Designing an antibody Fv against a dioxygenase ferredoxin subunit

The starting design is an antibody Fv that rests all six CDR loops on the ferredoxin subunit of an aromatic-ring-hydroxylating dioxygenase from Pseudomonadota. All structures here are computed predictions, and outcomes come from scoring their interfaces, not from measurement.

Target sequence: MIGVAVKGETLLRLCAADDVQEDLPLRVEVGDMSYAVFRLGDAFYVLADLCSHGPGYLSDGFVEGCEVECPFHQGRFDIRTGVATAAPCEHPVSAWAPVVIDGAIHIDPLNPV

Starting design: VH: QVQLVQSGAEVKKPGSSVKVSCKASGYSATSRLVHWVRQAPGQGLEWIGVISLISGKAAYNQKFKGRATITADKSTSTAYMELSSLRSEDTAVYYCARDWTSPGNSGSATDVWGQGTLVTVSS VL: QIQLTQSPSSLSASVGDRVTITCSASSSVRNIYWYQQKPGKAPKAWIYKTSNLASGVPSRFSGSGSGTDYTLTISSLQPEDFATYYCQQINFDQQTFGGGTKVEIK

The predicted pose of the binder on its target:
């Protein structure tokens, strides 16, 4: 079962959970993708790193509450969902549900939320 | 290992244009931002602009608006910077640079710069 | 557009000295990034997001600051640290560099 057995059964390791702090989201580059890994309290969240509006990385952004401000035009996204929450950003970025395994953050890259 | 390789040095007359290329080789060039920065002889760094290789969207230092055009060819992982209406004060080394990256497991960040392209504008 | 003013523009120091260079922004920024450049070479990322060392940067380097006032500090200057240091901000779709601080041997 190529599409079923591979999808959802092989998790991509992104980074150590201890390396992620609320004011220091991490940029993790794997293959052709760049991921932004966030921490809010005891929870972790993963977004696509490139802002949907312009040439900026969300991992370089300013975290305030549950939002990240893109450094490019100060648009905002909900860290938990990737939904755009402040202009000029209108289109969401992809989000993934992380799991912590052996102290490291993992996602299924083929299964965005 | 990612490398950024730029086109060779150029000598130009005032009023002409120059187009510098920056080819990414190695891994994952298509998911990256590519910056253009210049440095006149004996001077500091000056940001020209940035492009997303994924979306093709660019942003520019307002000083260069109307003169600089940054483009990308996603199929070849190559970015281009064209500067028109050249003046002698445009003489500089022009760099492309990939923005910060984390190596994943280490939590450390690093950048990649091209070797620089000397553009000389003289009568 | 945000202007970054580095101070001093140059300094002379001896091996072992504590060196502090400053970067003042004309209005508040979220973070400052630092680059080291040696003559004839491309710049290298040195400190990102104000206080985080880039890969391979010795622990004698540190960065701090908030709002408009930021610093790079070298706790005990070494021979390989003689270089020019630039600060950068990346906010508001307009990225700017400071004018640089040249650190020279005394």
């Amino acid at each position: 079962m190529i599409g079923v057995a591979v999808k959802g059964e092989t998790l991509l390791r992104l980074c150590a959970a201890d390396d992620v702090q609320e004011d220091l989201p991490l940029r993790v580059e794997v293959g052709d993708m760049s991921y932004a890994v966030f921490r809010l309290g005891d929870a972790f969240y993963v977004l696509a790193d490139l802002c949907s509006h312009g040439p900026g990385y969300l991992s370089d952004g300013f975290v305030e509450g549950c939002e990240v401000e893109c450094p490019f035009h100060q648009g905002r996204f909900d860290i938990r969902t990737g939904v755009a929450t402040a202009a000029p950003c209108e289109h969401p970025v992809s989000a993934w549900a992380p799991v912590v395994i052996d102290g490291a953050i993992h996602i299924d890259p083929l299964n965005p939320v | 290992q990612v490398q950024l390789v730029q086109s060779g040095a150029e000598v130009k007359k005032p009023g002409s244009s120059v187009k510098v290329s920056c080819k990414a080789s190695g891994y994952s060039a298509t998911s990256r931002l590519v910056h253009w920065v210049r440095q006149a002889p004996g001077q500091g760094l000056e940001w020209i602009g940035v492009i997303s290789l994924i979306s093709g969207k660019a942003a520019y230092n307002q000083k260069f608006k109307g003169r600089a055009t940054i483009t990308a060819d996603k199929s070849t992982s190559t970015a281009y910077m064209e500067l028109s209406s050249l003046r002698s004060e445009d003489t500089a080394v022009y760099y492309c640079a990939r923005d910060w990256t984390s190596p994943g497991n280490s939590g450390s960040a690093t950048d990649v710069w091209g070797q620089g392209t000397l553009v000389t504008v003289s009568s | 557009q945000i202007q970054l003013t580095q101070s001093p523009s140059s300094l002379s120091a001896s091996v072992g000295d504590r060196v502090t260079i400053t970067c003042s922004a004309s209005s508040s920024v979220r973070n400052i990034y630092w680059y080291q450049q040696k003559p004839g070479k491309a710049p290298k990322a040195w400190i990102y997001k104000t206080s985080n060392l880039a890969s391979g940067v010795p622990s004698r380097f540190s960065g701090s600051g908030s709002g408009t006032d930021y610093t790079l500090t070298i706790s005990s200057l070494q021979p390989e640290d003689f270089a020019t240091y630039y600060c950068q901000q990346i906010n508001f779709d307009q990225q700017t560099f400071g004018g640089g601080t040249k650190v020279e041997i005394k």

Numbering is sequential along each chain. Binder residues are marked VH or VL, and unmarked residues belong to the target. VH lies over Arg27, Glu29, Asp32, Leu50 and the Pro55 to Tyr57 loop. VL meets Leu24, Asp60, Phe62, Glu69 and the stretch from Pro71 to Gln74. Each round edits the incumbent, the best design so far.

Problem. What does VL Arg30Phe, in CDR-L1, do?

Solution. Predicted affinity decreases sharply. The arginine lies against Phe62 and forms a salt bridge with Glu69, despite the like charge of Arg76 nearby. The variant cannot be placed reliably, but losing that bridge is a likely cause.

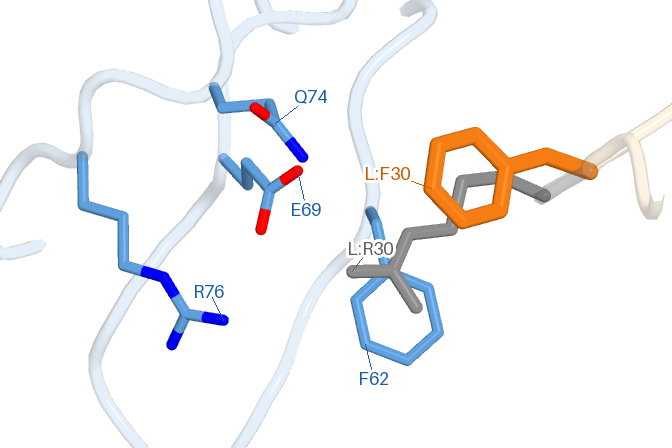
VL Arg30Phe, with the old side chain gray, the new one orange, and target Phe62, Glu69, Gln74 and Arg76 blue. These views use one predicted model apiece and draw its polar contacts as dashes; the text follows the consensus of the predictions, so the two can differ.

Problem. How does VH Leu33Val, in CDR-H1, fare?

Solution. It is a predicted loss. The leucine nestles against Leu50, Pro55, Gly56 and Tyr57, with a backbone hydrogen bond to Tyr57. The new pose is uncertain, though valine may be too short to cover this patch.

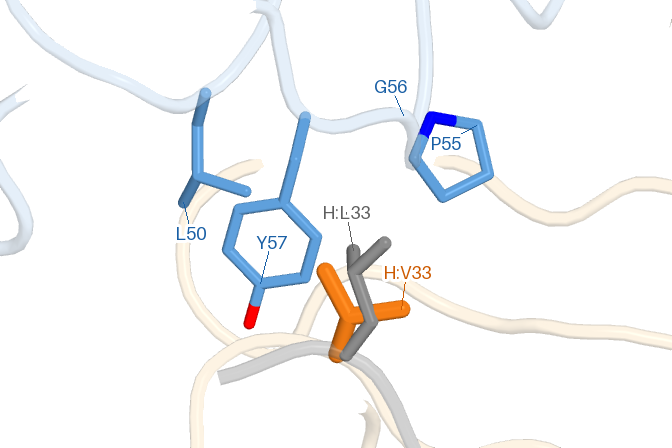
VH Leu33Val beside target Leu50, Pro55, Gly56 and Tyr57.

Problem. What follows from VH Arg32Glu, in CDR-H1?

Solution. A large predicted loss follows. The arginine forms a salt bridge with Glu29. No dependable pose emerges for the variant, but reversing the charge plausibly turns attraction into repulsion.

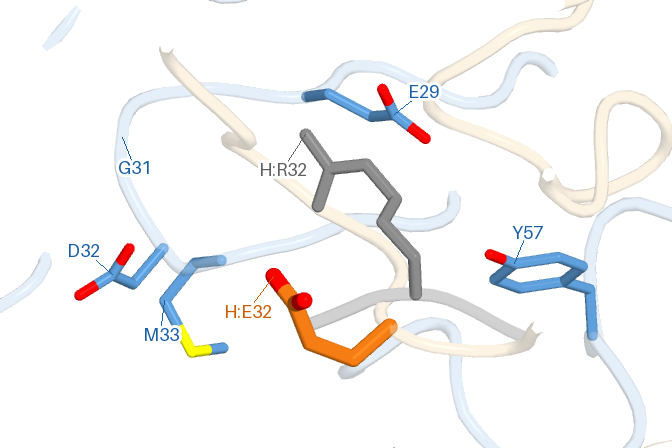
VH Arg32Glu, overlaid on the earlier pose, near target Glu29, Asp32 and Tyr57.

Problem. How does VL Arg30Ile compare with the incumbent?

Solution. It is predicted to bind more weakly, and its placement is unresolved. Like phenylalanine, isoleucine cannot pair with Glu69, which suggests that hydrophobic surface near Phe62 is no substitute for the charge.

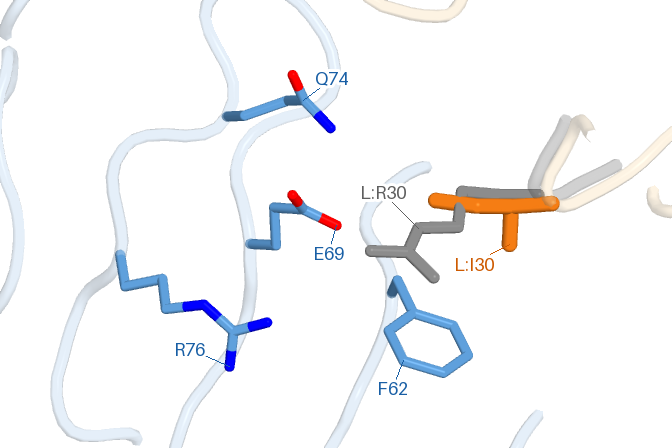
VL Arg30Ile, overlaid on the earlier pose, near target Phe62, Glu69 and Arg76.

Problem. What does VH Ala59Leu, in CDR-H2, change?

Solution. Predicted affinity is about the same, so alanine stays. Both side chains touch Pro55 and Phe72. VL Ile90 gains contact with Phe72, perhaps offset as VH Leu33 and VH Ile54 leave Leu50 and VL Phe92 loses its backbone bond to Pro71.

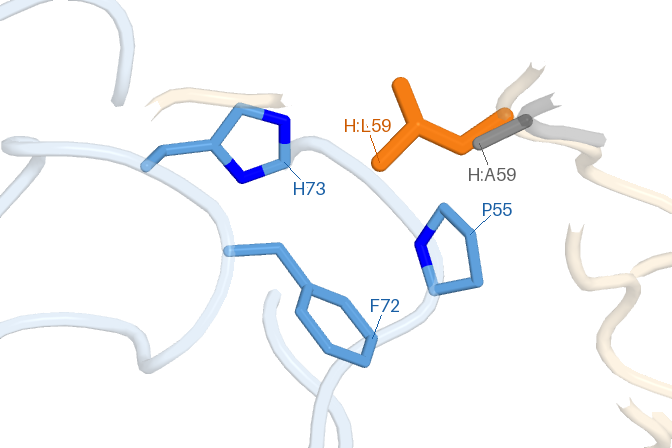
VH Ala59Leu beside target Pro55, Phe72 and His73.

Problem. And VH Ala59Ile?

Solution. It is inferior by the score, with no trustworthy pose. Since leucine is tolerated beside Pro55 and Phe72, the trouble may be isoleucine's branching close to the backbone rather than its size.

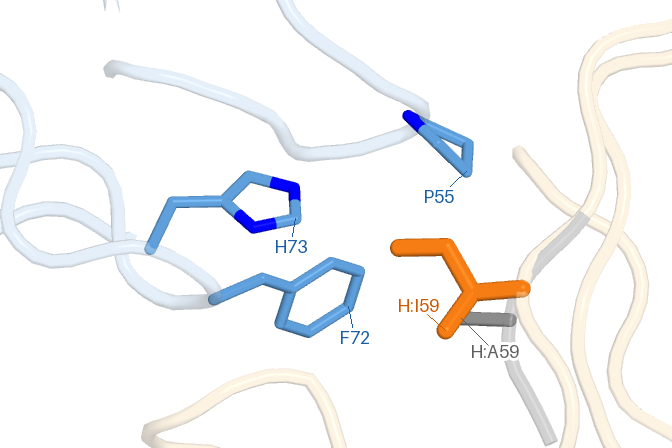
VH Ala59Ile beside target Pro55, Phe72 and His73.

Problem. What is the effect of VH Asp99Leu, in CDR-H3?

Solution. Predicted affinity decreases. The aspartate rests on Tyr57 near the like-charged Asp60, so removing its charge might seem helpful. The variant's pose is uncertain, and the contacts do not explain the loss.

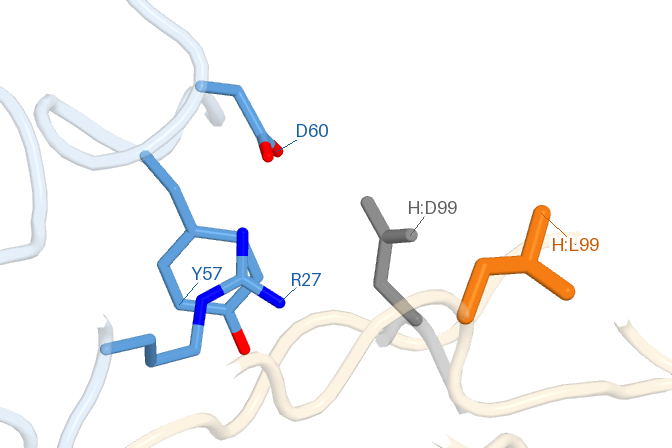
VH Asp99Leu, overlaid on the earlier pose, near target Arg27, Tyr57 and Asp60.

Problem. How does VL Lys49His, in CDR-L2, fare?

Solution. It is predicted to bind more weakly. The lysine lies along Leu24 and Asp60 and hydrogen-bonds to the Ser59 backbone. Histidine, shorter and mostly neutral, probably cannot do the same, though its contacts are unresolved.

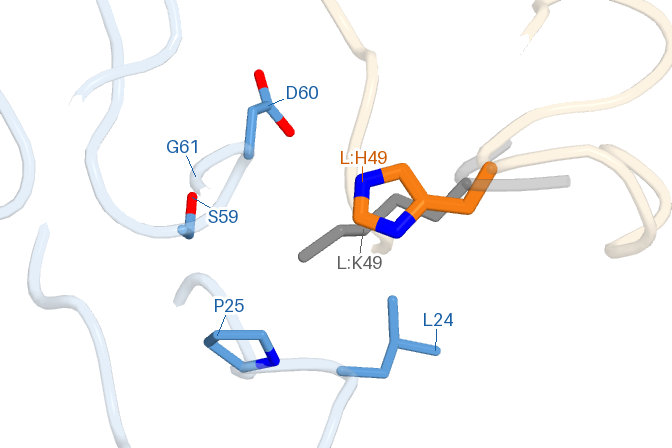
VL Lys49His beside target Leu24, Ser59 and Asp60.

Problem. What does VH Ser28Met, in CDR-H1, do?

Solution. It is far inferior by the score. The serine only grazes Gly31, and the variant has no reliable placement, so the contacts leave this large effect unexplained.

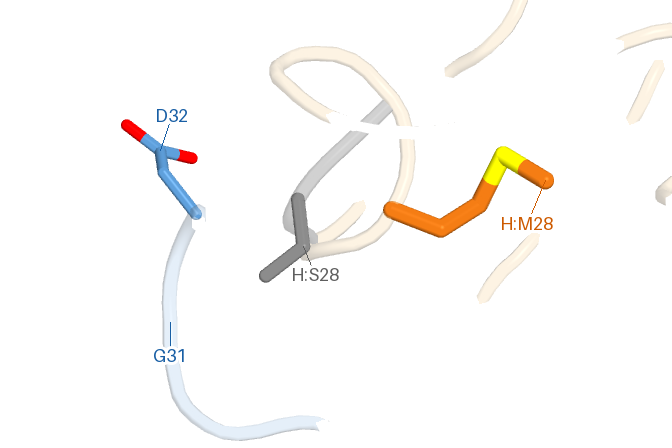
VH Ser28Met, overlaid on the earlier pose, near target Gly31 and Asp32.

Problem. What follows from VL Asn31Phe, in CDR-L1?

Solution. Predicted affinity increases, and this becomes the incumbent. The asparagine has no steady partner, whereas phenylalanine meets Phe62, so packing between the rings probably helps. Elsewhere, VH Thr101 gains a hydrogen bond to Asp60 and VH Trp100 loses its backbone bond to Arg27.

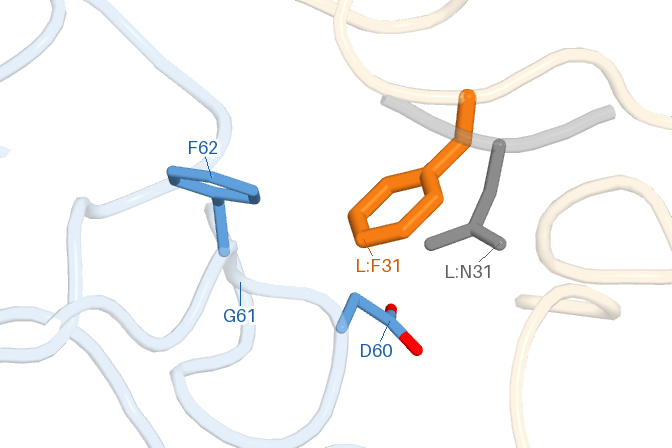
VL Asn31Phe beside target Asp60, Gly61 and Phe62.

Problem. How does VL Phe92Gly, in CDR-L3, compare?

Solution. It is a predicted gain and is carried forward. Contact with Gln74 disappears, while the backbone hydrogen bond with Pro71 remains. No new contact explains the gain, though the loop may settle more easily without the ring.

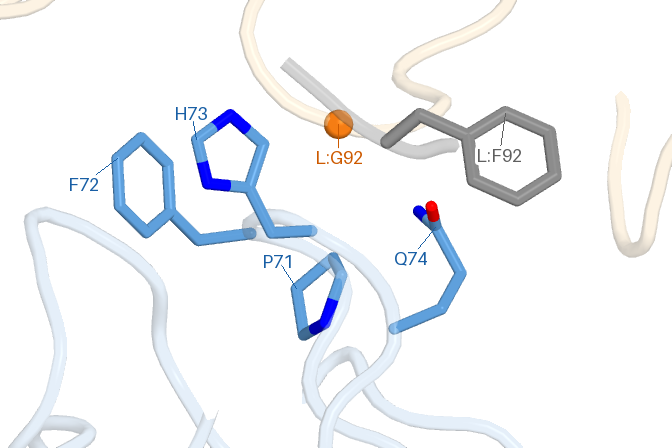
VL Phe92Gly beside target Pro71, Phe72 and Gln74.

Problem. What is the effect of VH Asp99Tyr?

Solution. The score is essentially level, so aspartate stays. In this incumbent it only brushes Arg27 and Tyr57, and tyrosine just brushes Arg27. VH Arg32 gains a hydrogen bond to the Asp32 backbone, and VH Pro103 meets Leu24. Given leucine's result, a polar group may matter here, although the incumbents differ.

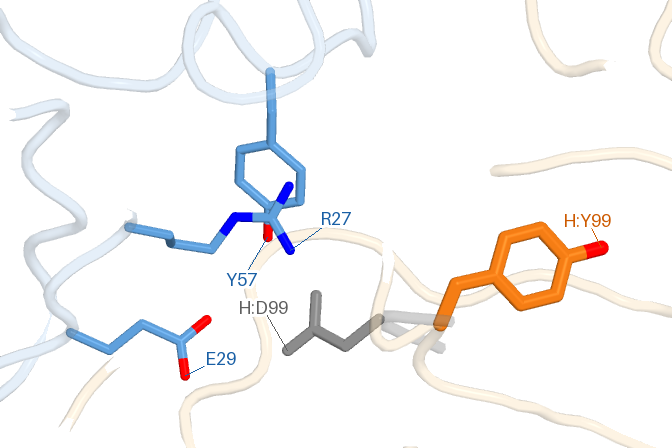
VH Asp99Tyr beside target Arg27, Glu29 and Tyr57.

Problem. How does VH Ala29Phe, in CDR-H1, fare?

Solution. Predicted affinity decreases. Alanine skims Asp32, while phenylalanine finds no lasting partner. VH Ser28, VH Ser52 and VH Ser102 gain contacts with Gly31, Leu50 and Asp60 respectively, but VH Leu33 loses Leu50 and Gly56. The ring may shift the loop away from that patch.

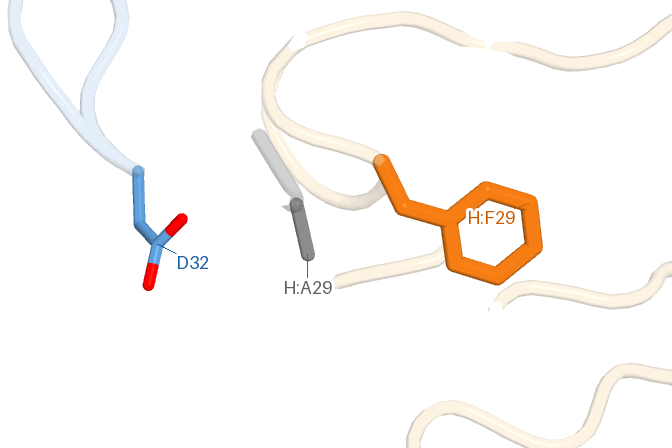
VH Ala29Phe beside target Asp32.

Problem. What does VL Gly92Val change?

Solution. Predicted affinity holds about steady, and glycine stays. Valine loses the Pro71 backbone bond and only grazes Gln74. New hydrogen bonds may compensate, joining VH Thr30 to Asp32, VH Trp100 to Arg27 and VL Asn91 to Gln74.

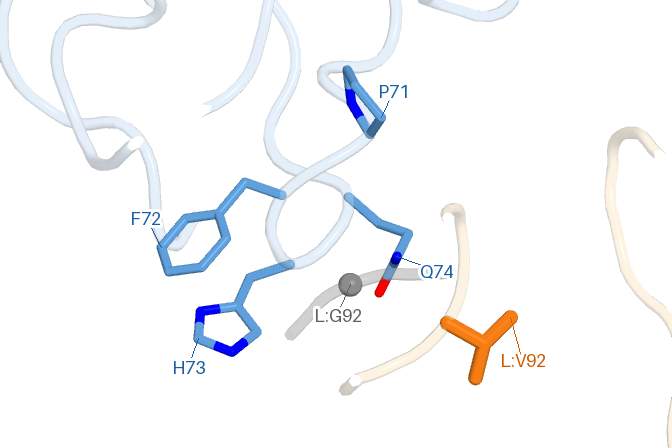
VL Gly92Val beside target Pro71, Phe72 and Gln74.

Problem. What follows from VH Ser52Asp, in CDR-H2?

Solution. It is predicted to bind more tightly and becomes the incumbent. Serine rests on Pro55, whereas aspartate hardly reaches Leu50, so the benefit is probably indirect. VH Arg32 trades its Glu29 salt bridge for contact with Leu50 and a hydrogen bond to the Asp32 backbone. VH Ile54 also meets Asp32, and VH Lys57 loses its bond to the backbone of target Ser52.

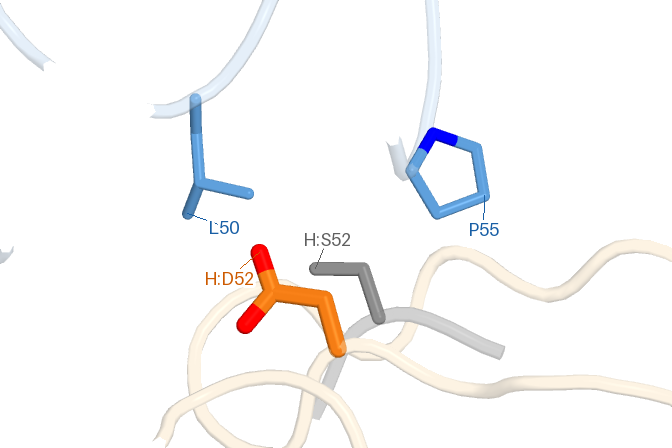
VH Ser52Asp beside target Leu50 and Pro55.

Problem. How does VL Phe31Leu compare?

Solution. It is a predicted loss. Phenylalanine covers Gly61 and Phe62, while leucine merely skims Asp60 and Gly61. This surface seems to favor a broad ring over a smaller hydrophobic group.

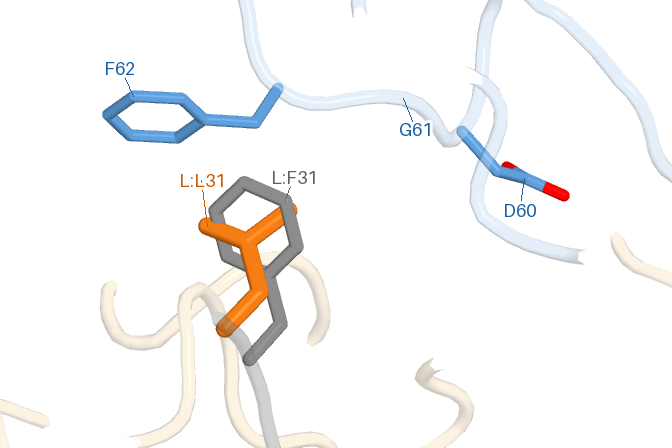
VL Phe31Leu beside target Asp60, Gly61 and Phe62.

Problem. What does VL Lys49Ser do?

Solution. Predicted affinity decreases steeply. The lysine lies against Leu24 and Asp60 and now bonds to the backbones of Ser59 and Gly61. Serine keeps only a faint touch on Leu24, and VH Ile54 loses Asp32. As with histidine, reach and positive charge are probably what is missing.

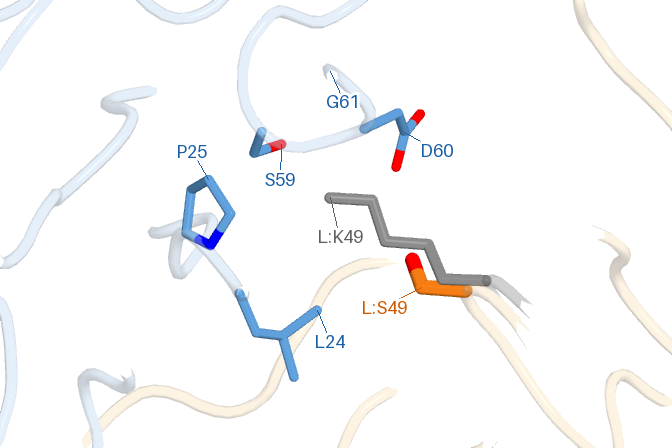
VL Lys49Ser beside target Leu24, Ser59, Asp60 and Gly61.

The best design overall carries VL Asn31Phe, VL Phe92Gly and VH Ser52Asp. It is far superior to the start by the score, and its interface is predicted with moderate confidence.

Final design: VH: QVQLVQSGAEVKKPGSSVKVSCKASGYSATSRLVHWVRQAPGQGLEWIGVIDLISGKAAYNQKFKGRATITADKSTSTAYMELSSLRSEDTAVYYCARDWTSPGNSGSATDVWGQGTLVTVSS VL: QIQLTQSPSSLSASVGDRVTITCSASSSVRFIYWYQQKPGKAPKAWIYKTSNLASGVPSRFSGSGSGTDYTLTISSLQPEDFATYYCQQINGDQQTFGGGTKVEIK

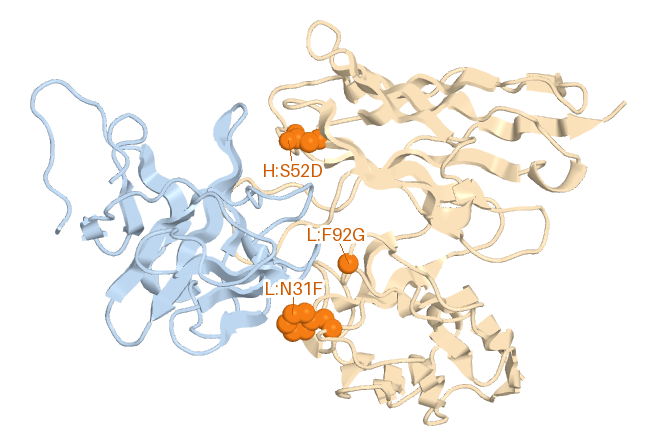
The final complex, with the target pale blue, the binder pale orange and side chains that differ from the start as orange spheres.

On VL, the predictions favor long, positive side chains near the target's acids: VL Arg30 at Glu69, and VL Lys49 at Asp60 and its flanking backbone. They also favor an aromatic ring at VL 31 against Phe62, and a small residue at VL 92, where glycine bonds to the backbones of Pro71 and Phe72.

On VH, they favor leucine at VH 33 against Leu50 and the Pro55 to Tyr57 loop, aspartate at VH 52, and arginine at VH 32, although VH Arg98 is the one paired with Glu69 in the final model. They disfavor an acid at VH 32, bulk at VH 28 or VH 29, valine at VH 33, isoleucine at VH 59, leucine at VH 99, and giving up the charge at VL 30 or VL 49.